# Fitting an antibody Fv to a DUF1918 domain

How can a binder grip a surface that offers charges, exposed backbone and small greasy patches side by side? This site, on a DUF1918 domain-containing protein from Nocardioidaceae, mixes all three across strands and loops. Polar groups buried there need partners to replace the water they lose, while nonpolar patches need a close fit.

Target sequence: MDNEPNVILRGGPADGEVRRLPELGEPMPYEDEGGGSITYFDTGETAEQAGVALRVYEPHRRPG

Starting Fv: VH: QVKLVESGGGVVQPGRSLRLSCEASGFKFRGAAMHWVRQAPGKGLEWVAVILSGEGFAYYADSVKGRFTISRDNSKNTVFMQMDSLRAEDTAVYYCHRERSSISNEPGYWGQGTLVTVSS VL: DIQMTQSPSTLSASVGDRVTITCRASQSISSYLAWYQQKAGKAPKLLIYKASSLESGVPSRFSGSGSETDFTLTISSLQPDDVATYYCQQYNSLPLTFGQGTKVEIK

A model of the two together, with the target as the first chain:
């Protein structure tokens, strides 16, 4: 329960990664390997990995 | 294309440990759920464990909980399974299996398996 | 846990015959069902996913149907290359579970 994943990231440097956010709906900050920062946002869509329902988050585009 | 290669199987006595590895290659995929599925000689298929991508969330069949630990090293595209307190009923070919994509749980690709024999 | 029951356990048929294997889930799995073919000494090979979607490279004589609890794998015209054991597998929920297998032989 408290260790259950709830988010999957689609696109950007963390594409395909599964995470646990304390509060769904809140933006998720992410720092990529290049030192840049990017924010993932709740899309409202649901996906599945291993039968686990996950809210899809996608990056907020930033100037490169 | 996609290739999964298991290793680490062997013959061990009950109560001992083994560590299995599954190396993945041939895809540009960042992460996928990775499963272990086993098949005892002459028997059917039994799901053992899964590790999700990212932070290493894992789930286990009841028959192995507390004895087996699945882990992954994403930099090497490798999944591991530490098998402790092995029992005769753990004797099986262990297959590594990758889900089709990171955002769906459909089945995908299988390795050729590694044999674990637990006998006195 | 969701139990998967296959029928028959063994099936013997002639080349060219239509072969049907059934799989029943102990509770609804929607369409989250896969069919595998396994030849002696080999890893399972995916044939069908999502109950009816044919995996790339699988001959079109294989088809799947069904939803909820009752599923069928059909081989429209059995070929010698189809001698194998076939498994259904639900992936609706953990733990993932397989049917006990159906061994298909040529008469």
């Amino acid at each position: 329960m408290d260790n259950e994943p709830n988010v999957i990231l689609r696109g950007g440097p963390a594409d395909g990664e599964v995470r646990r956010l304390p509060e769904l709906g809140e933006p998720m900050p992410y720092e990529d390997e290049g030192g840049g920062s990017i924010t993932y946002f709740d899309t409202g869509e649901t996906a599945e990995q291993a039968g686990v329902a996950l809210r899809v988050y996608e990056p907020h585009r930033r100037p490169g | 294309q996609v290739k999964l290669v298991e290793s680490g199987g062997g013959v061990v006595q009950p109560g001992r440990s083994l560590r299995l590895s599954c190396e993945a290659s041939g895809f540009k995929f960042r992460g996928a759920a990775m499963h272990w599925v086993r098949q005892a000689p002459g028997k059917g298929l039994e799901w053992v464990a899964v590790i999700l991508s990212g932070e290493g969330f894992a789930y286990y069949a009841d028959s192995v909980k507390g004895r087996f630990t699945i882990s992954r090293d994403n930099s090497k595209n490798t999944v591991f399974m530490q098998m402790d307190s092995l029992r005769a009923e753990d004797t099986a070919v262990y297959y590594c299996h990758r889900e089709r994509s990171s955002i769906s749980n459909e089945p995908g690709y299988w390795g050729q398996g590694t044999l674990v024999t637990v006998s006195s | 846990d969701i139990q998967m029951t296959q029928s028959p356990s063994t099936l013997s048929a002639s080349v060219g015959d239509r072969v049907t294997i059934t799989c029943r889930a102990s509770q609804s799995i929607s369409s989250y069902l896969a069919w595998y073919q396994q030849k002696a000494g080999k890893a399972p090979k995916l044939l069908i996913y999502k109950a009816s979607s044919l995996e790339s490279g699988v001959p079109s004589r294989f088809s799947g149907s069904g939803s909820e609890t009752d599923f069928t794998l059909t081989i429209s015209s059995l070929q010698p290359d189809d001698v194998a054991t076939y498994y259904c597998q639900q992936y609706n929920s953990l733990p993932l579970t397989f049917g006990q297998g159906t061994k298909v032989e040529i008469k």

Every structure and outcome here is computed, with no experiment behind it. Numbering runs sequentially along each chain, and residues without a VH or VL label belong to the target. Each trial alters the working design, meaning the best so far.

## CDR-H1 and CDR-H2

Q: Trial 1 puts tyrosine in place of VH Leu52, phenylalanine in place of VH Ser53, glutamate in place of VH Phe57 and histidine in place of VH Ser102. Leu52 lies against target Val18 and Gln49, Phe57 covers Asn3, Pro5 and Val18 through Arg20, and both serines meet Gly16 and hydrogen-bond to Gln49. Is this variant a stronger binder than the working design?

A: No, it is predicted to be far weaker, and no reliable bound arrangement emerges. Added bulk and the loss of an aromatic cover are plausible causes, but the replacements cannot be judged separately.

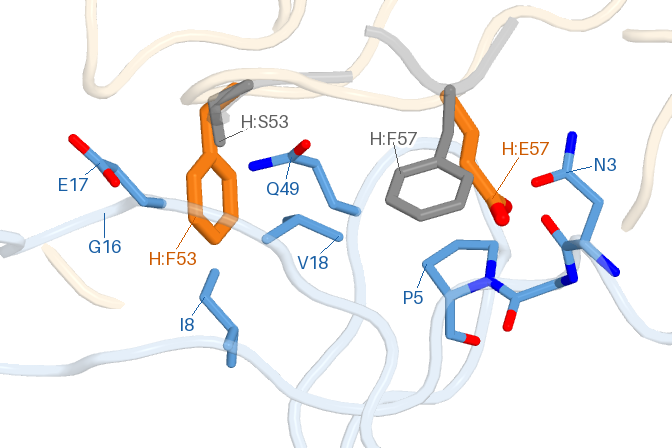
Phenylalanine at VH 53 and glutamate at VH 57, laid onto the earlier pose near target Pro5, Val18 and Gln49, with old side chains gray, new ones orange and the target blue. The close-ups each come from a single predicted structure, whose polar contacts are dashed; the text counts only contacts that most of the models share.

Q: Trial 2 puts glutamate in place of VH Ala33, which rests against target Gln49. Does this impair binding?

A: Yes, predicted binding is impaired, and the pose becomes uncertain. A spot that suits a methyl group probably lacks room for a longer, charged side chain.

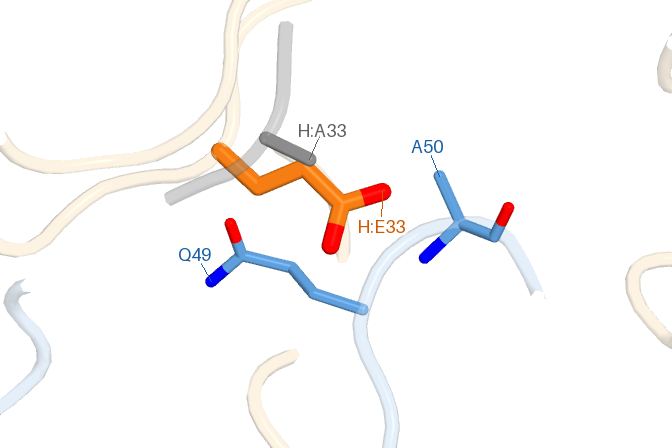
Glutamate in place of VH Ala33, beside target Gln49 and Ala50.

## The rim and neighboring loops

Q: Trial 3 puts threonine in place of VL Ser53, a CDR-L2 residue with no lasting hold on the target. Does it weaken binding?

A: No, it strengthens predicted binding and joins the working design. The threonine makes no consistent contact either, but VH Ile103 now meets target Ala47 and forms a backbone hydrogen bond with Glu48. Any benefit is presumably indirect.

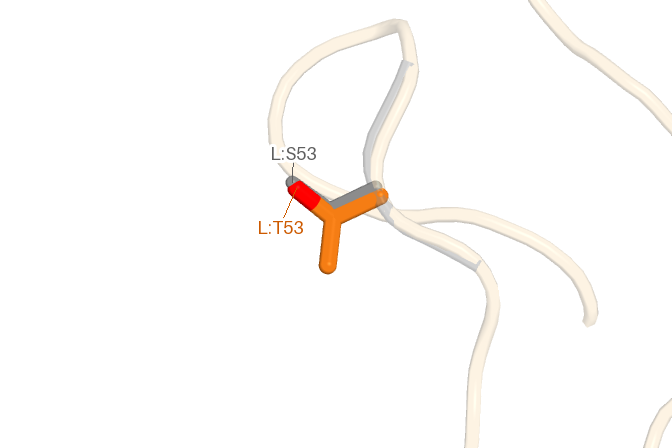
Threonine in place of VL Ser53, with the old binder laid onto the new pose and no target residue close enough to draw.

Q: Trial 4 puts aspartate in place of VH Ser53, phenylalanine in place of both VH Ser102 and VH Asn105, and leucine in place of VL Tyr32. The serines hydrogen-bond to target Gln49, Ser53 also to Gly16. Asn105 lies along Glu48 through Ala50, and Tyr32 grazes Glu48. Briefly, what happens to binding?

A: It is predicted to fall sharply, with no dependable docking. Large rings may crowd this polar stretch, though no single replacement can be blamed.

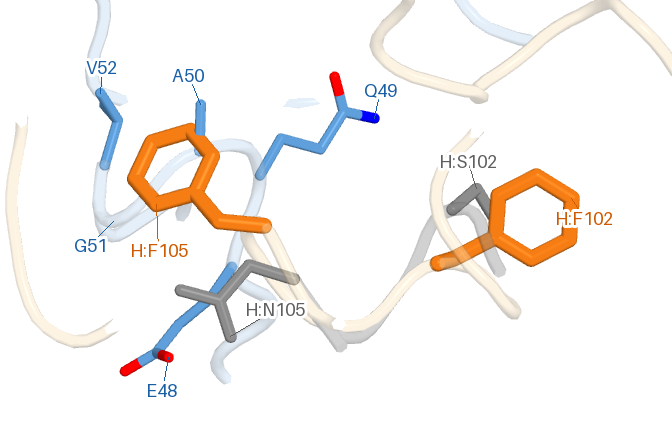
Phenylalanines at VH 102 and 105, laid onto the earlier pose beside target Glu48 through Val52.

Q: Trial 5 puts valine in place of VH Glu55, which pairs with target Arg19 in the starting model but has no persistent contact in the working design. Is this a stronger binder?

A: No, the two are predicted to be about equivalent, so Glu55 stays. Valine also stands clear of the target, suggesting that the charge contributes little here.

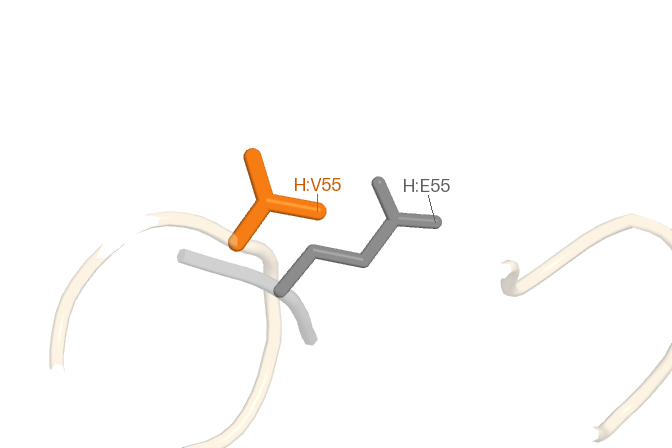
Valine in place of VH Glu55, with no target residue close enough to draw.

Q: Trial 6 puts lysine in place of VL Asn92, which brushes target Gly51 from CDR-L3. Does this impair binding?

A: No, predicted binding is left intact, without enough change to keep the lysine. It too only brushes Gly51, while VH Phe57 gains contact with Asn3. The new charge apparently finds no partner.

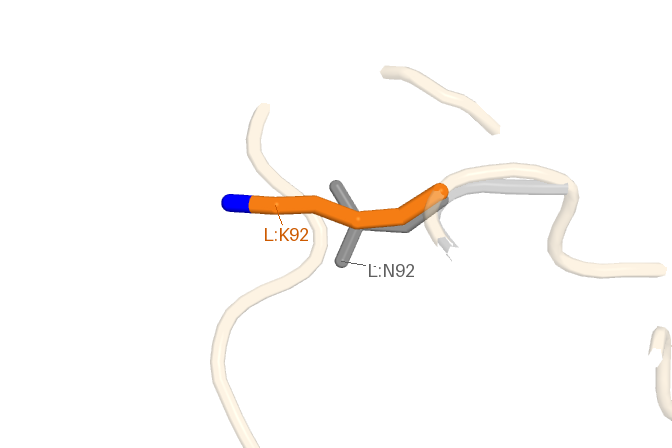
Lysine in place of VL Asn92, with the old binder laid onto the new pose and no target residue within drawing range.

## Around target Gln49

Q: Trial 7 puts glycine in place of VH Lys28, alanine in place of VH Gly31, glutamate in place of VH Ser53 and tyrosine in place of VL Leu94. Lys28 skims target Asp15, Gly31 skims Gln49, Ser53 hydrogen-bonds to Gly16 and Gln49, and Leu94 leans on Ala50. Does this weaken binding?

A: Yes, severely in the prediction, which finds no trustworthy pose. Trials 1 and 4 also remove VH Ser53, so its compact hydrogen bonding may be hard to replace, although it is never changed alone.

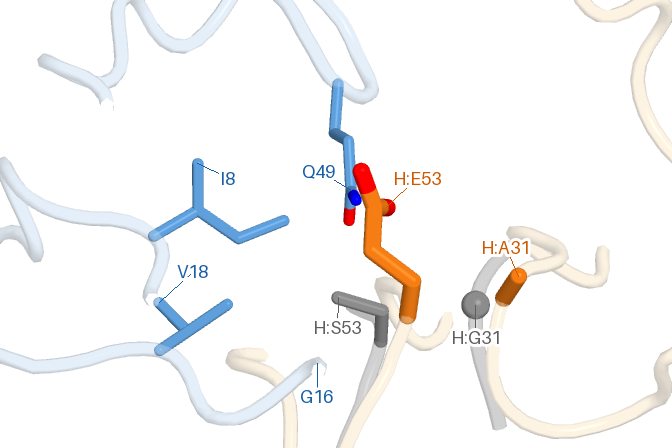
Glutamate at VH 53 and alanine at VH 31, laid onto the earlier pose near target Gly16, Val18 and Gln49.

Q: Trial 8 puts tryptophan in place of VH Ala33, the small residue against target Gln49. What does that do to binding?

A: Predicted binding drops steeply, and the model cannot place the Fv with confidence. Since both glutamate and tryptophan do harm here, size is the likely shared problem.

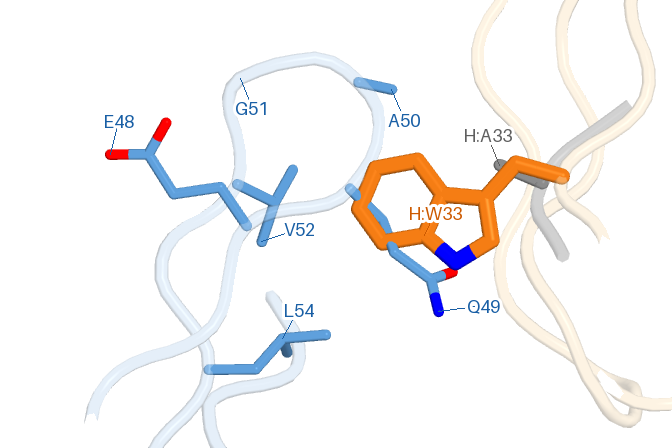
Tryptophan in place of VH Ala33, laid onto the earlier pose beside target Glu48 through Val52.

## CDR-H3 and its surroundings

Q: Trial 9 puts tyrosine in place of VH Ile103, which touches target Ala47 and shares a backbone hydrogen bond with Glu48. Is this a stronger binder?

A: Yes, it is predicted to be stronger and becomes the working design. Tyrosine keeps the Glu48 bond, lies against Ile8, Arg10 and Gly16, and hydrogen-bonds to Asp15 and the Gly16 backbone. A ring tipped with a hydroxyl seems to suit this partly greasy, partly polar patch.

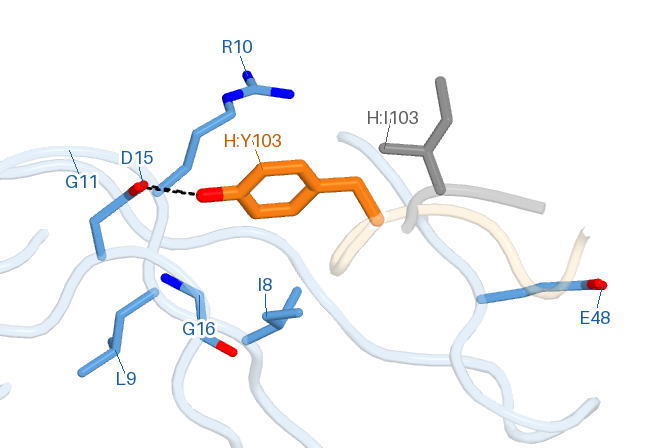
Tyrosine in place of VH Ile103, near target Ile8, Arg10, Asp15, Gly16 and Glu48.

Q: Trial 10 again puts valine in place of VH Glu55, which now rests against target Arg19. Does this impair binding?

A: No, predicted binding is essentially unchanged, and glutamate stays. Valine only grazes Val18 and Arg19, so the lost contact is probably worth little.

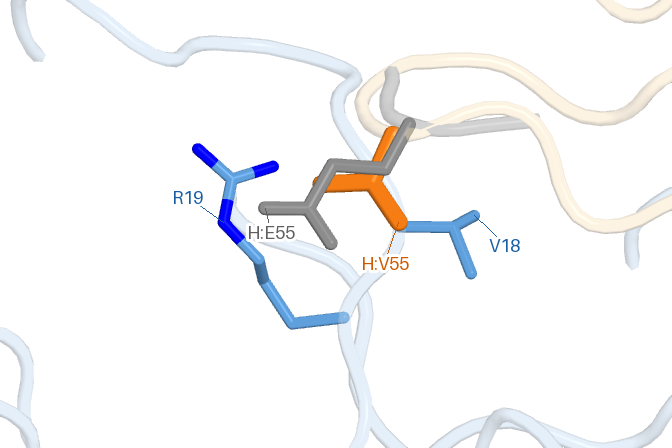
Valine in place of VH Glu55, beside target Val18 and Arg19.

Q: Trial 11 puts valine in place of VL Tyr91, a CDR-L3 residue without regular target contact. Does it weaken binding?

A: No, computed binding looks unaffected, and the replacement is set aside. Valine stays off the target too. VH Lys28 gains a hydrogen bond to the Pro13 backbone while VH Asn105 loses contact with Ala50, changes that may offset each other.

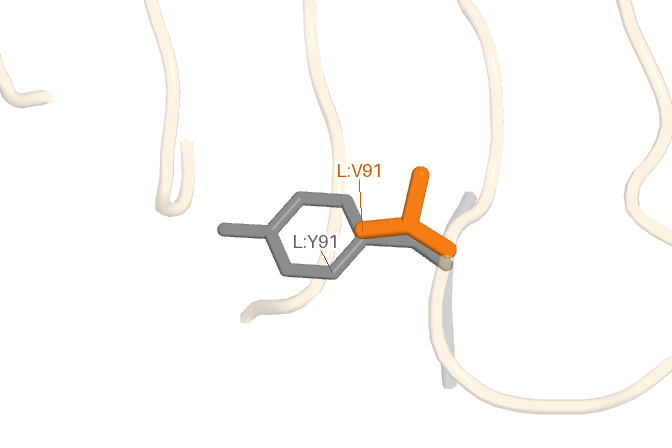
Valine in place of VL Tyr91, with no target residue near enough to show.

Q: Trial 12 puts leucine in place of VH Ala33, phenylalanine in place of VH Glu55, glutamate in place of VH Tyr103 and lysine in place of VL Tyr32. These touch, respectively, target Gln49, Arg19, the patch around Ile8 and Gly16, and, lightly, Glu48. In short, how does binding fare?

A: Far worse, by prediction. Lysine forms a salt bridge with Glu48 and leucine still meets Gln49, but phenylalanine loses Arg19 and glutamate only skims Ile8, Arg10 and Glu48. VH Ser53 and VH Tyr59 lose hydrogen bonds to Val18 and Glu4. The new charge pair apparently cannot repay these losses.

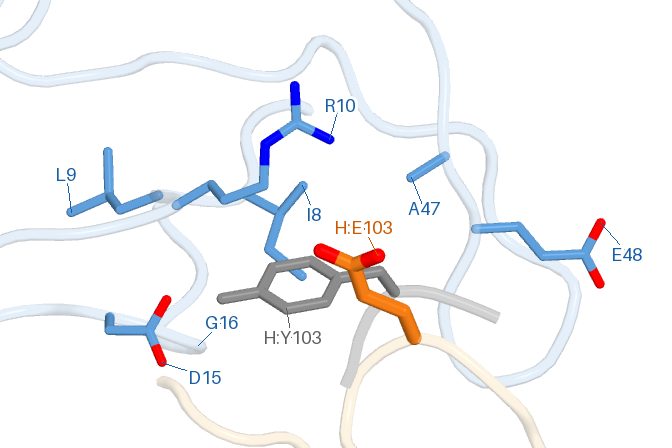
Glutamate in place of VH Tyr103, near target Ile8, Arg10, Asp15 and Glu48.

Q: Trial 13 puts leucine alone in place of VH Tyr103, which covers target Ile8, Arg10 and Gly16 and hydrogen-bonds to Asp15, Gly16 and Glu48. Is this a stronger binder?

A: No, it is predicted to be weaker, so tyrosine stays. Leucine still meets Ile8 and Arg10 but makes none of those hydrogen bonds, which likely explains the decline. VH Arg30 also ends up near the like charge of Arg19.

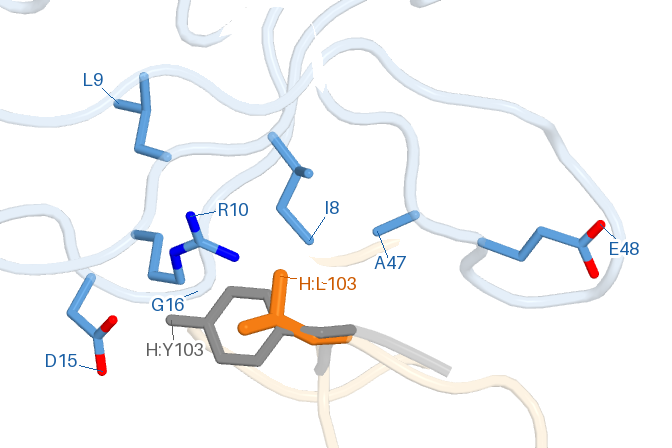
Leucine in place of VH Tyr103, near target Ile8, Arg10, Asp15 and Gly16.

Q: Trial 14 puts threonine in place of VH Gly31, proline in place of VH Ala58, isoleucine in place of VH Tyr103 and valine in place of VL Tyr91. Gly31 lightly touches target Asp15, Gly16 and Gln49, Tyr103 holds the contacts just described, and the other two have no consistent partner. Does this impair binding?

A: No, it improves predicted binding, and all four replacements carry forward. Threonine settles against Gly16, isoleucine meets Ile8 and Arg10, valine grazes Gly51, and proline stays clear. VH Leu52 gains contact with Val18, VH Ser53 forms a backbone hydrogen bond with it, and VH Glu99 meets Gln49. Closer seating of CDR-H2 may outweigh the hydrogen bonds lost at VH 28 and VH 102 through 104, but the credit belongs to the set.

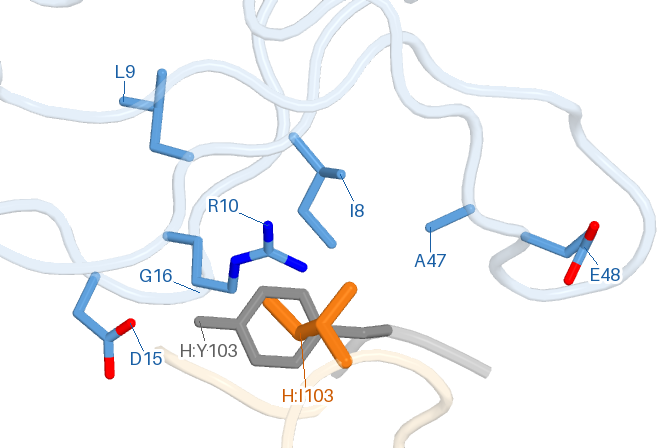
Isoleucine in place of VH Tyr103, near target Ile8, Arg10 and Glu48.

Q: Trial 15 puts glycine in place of both VH Thr31 and VH Ser102, leucine in place of VH Ile103 and serine in place of VL Thr53. Thr31 touches target Gly16, Ser102 hydrogen-bonds to the Glu48 backbone, Ile103 meets Ile8 and Arg10, and Thr53 stands apart. Does this weaken binding?

A: No, predicted binding holds about level, and the working design stands. Both glycines give up contact and VH Leu52 leaves Val18, but leucine adds Ala47. VH Lys28 gains a salt bridge with Glu17 and hydrogen bonds to the Pro13 and Asp15 backbones, which may compensate.

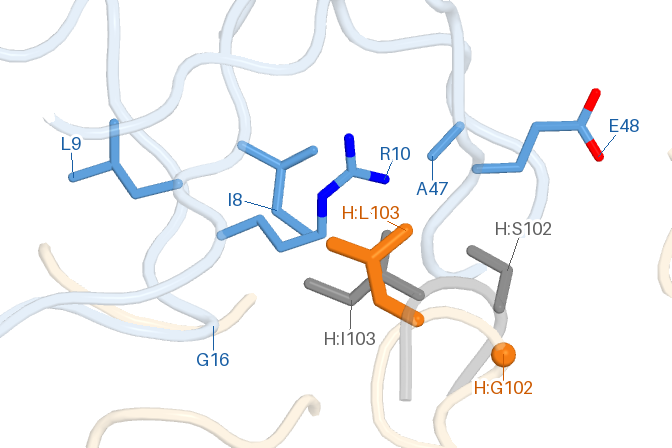
Leucine at VH 103 and glycine at VH 102, near target Ile8, Arg10, Ala47 and Glu48.

## The CDR-H2 turn and its neighbors

Q: Trial 16 puts histidine in place of VH Ala33, arginine in place of both VH His35 and VH Gly54, and tyrosine in place of VH Ile103. Ala33 meets target Gln49, His35 brushes Ala50, Gly54 brushes Glu17 and Val18, and Ile103 meets Ile8 and Arg10. Briefly, what happens to binding?

A: It is predicted to be much poorer, with no credible pose. Tyrosine at 103 helps in trial 9, so crowding by the other three is the likelier cause.

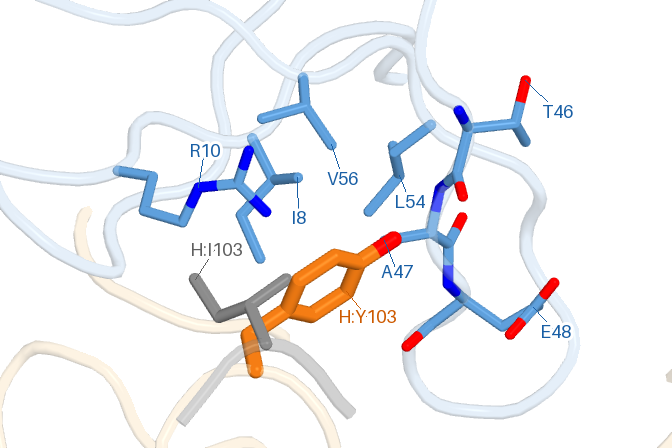
Tyrosine in place of VH Ile103, laid onto the earlier pose near target Ile8, Arg10, Ala47 and Glu48.

Q: Trial 17 puts asparagine alone in place of VH Gly54, which just reaches target Glu17 and Val18. Is this a stronger binder?

A: No, it is predicted to be far weaker. Asparagine presses against Glu17, while VH Ser53 loses its backbone bond to Val18, VH Glu55 its salt bridge with Arg19, and VH Phe57 its contact with Arg19. Despite small gains at VH Thr31 and VH Ile103, the added side chain seems to lever CDR-H2 off the strand.

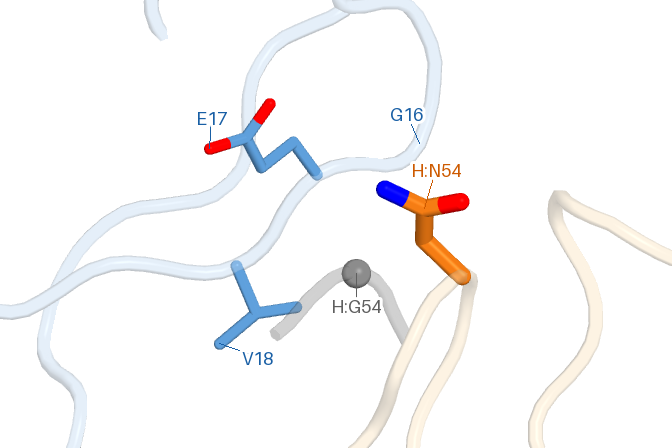
Asparagine in place of VH Gly54, beside target Gly16, Glu17 and Val18.

## The whole interface

The best design comes from trial 14, with a confidently modelled interface and far better predicted binding than the start. It carries VH Thr31, VH Pro58, VL Thr53 and VL Val91, while VH 103 is back to isoleucine.

Final Fv: VH: QVKLVESGGGVVQPGRSLRLSCEASGFKFRTAAMHWVRQAPGKGLEWVAVILSGEGFPYYADSVKGRFTISRDNSKNTVFMQMDSLRAEDTAVYYCHRERSSISNEPGYWGQGTLVTVSS VL: DIQMTQSPSTLSASVGDRVTITCRASQSISSYLAWYQQKAGKAPKLLIYKASTLESGVPSRFSGSGSETDFTLTISSLQPDDVATYYCQQVNSLPLTFGQGTKVEIK

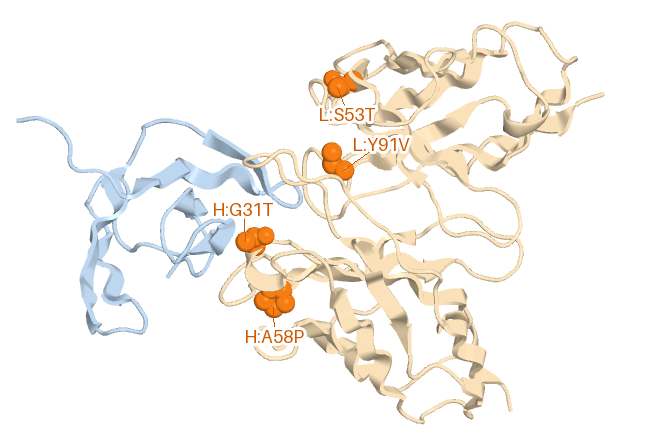
The final complex, with the target pale blue, the binder pale orange and side chains that differ from the start as orange spheres.

The predictions favor a close fit around target Gln49 and along Gly16 through Arg20. That means alanine at VH 33, glycine at VH 54 and, on less direct evidence, serine at VH 53 to hydrogen-bond with Gly16, Val18 and Gln49. In the final model, nonpolar VH Leu52 and VH Phe57 cover Pro5 and Val18, while VH Val50 and VL Leu96 meet Ala50. Polar partners complete the interface: VH Arg30 for Glu17, VH Tyr59 for Glu4, VH Glu99 for the Ala50 backbone, and VH Ser102 and VL Tyr32 for Glu48.

At VH 103, the predictions favor a sizeable uncharged side chain against Ile8 and Arg10. Tyrosine does best in single replacements, though isoleucine serves in the final combination. VH 55, VL 91 and VL 92 tolerate the single replacements tried. The predictions argue against enlarging VH 33 or VH 54, and against trading the close fit of CDR-H2 for a salt bridge at the rim.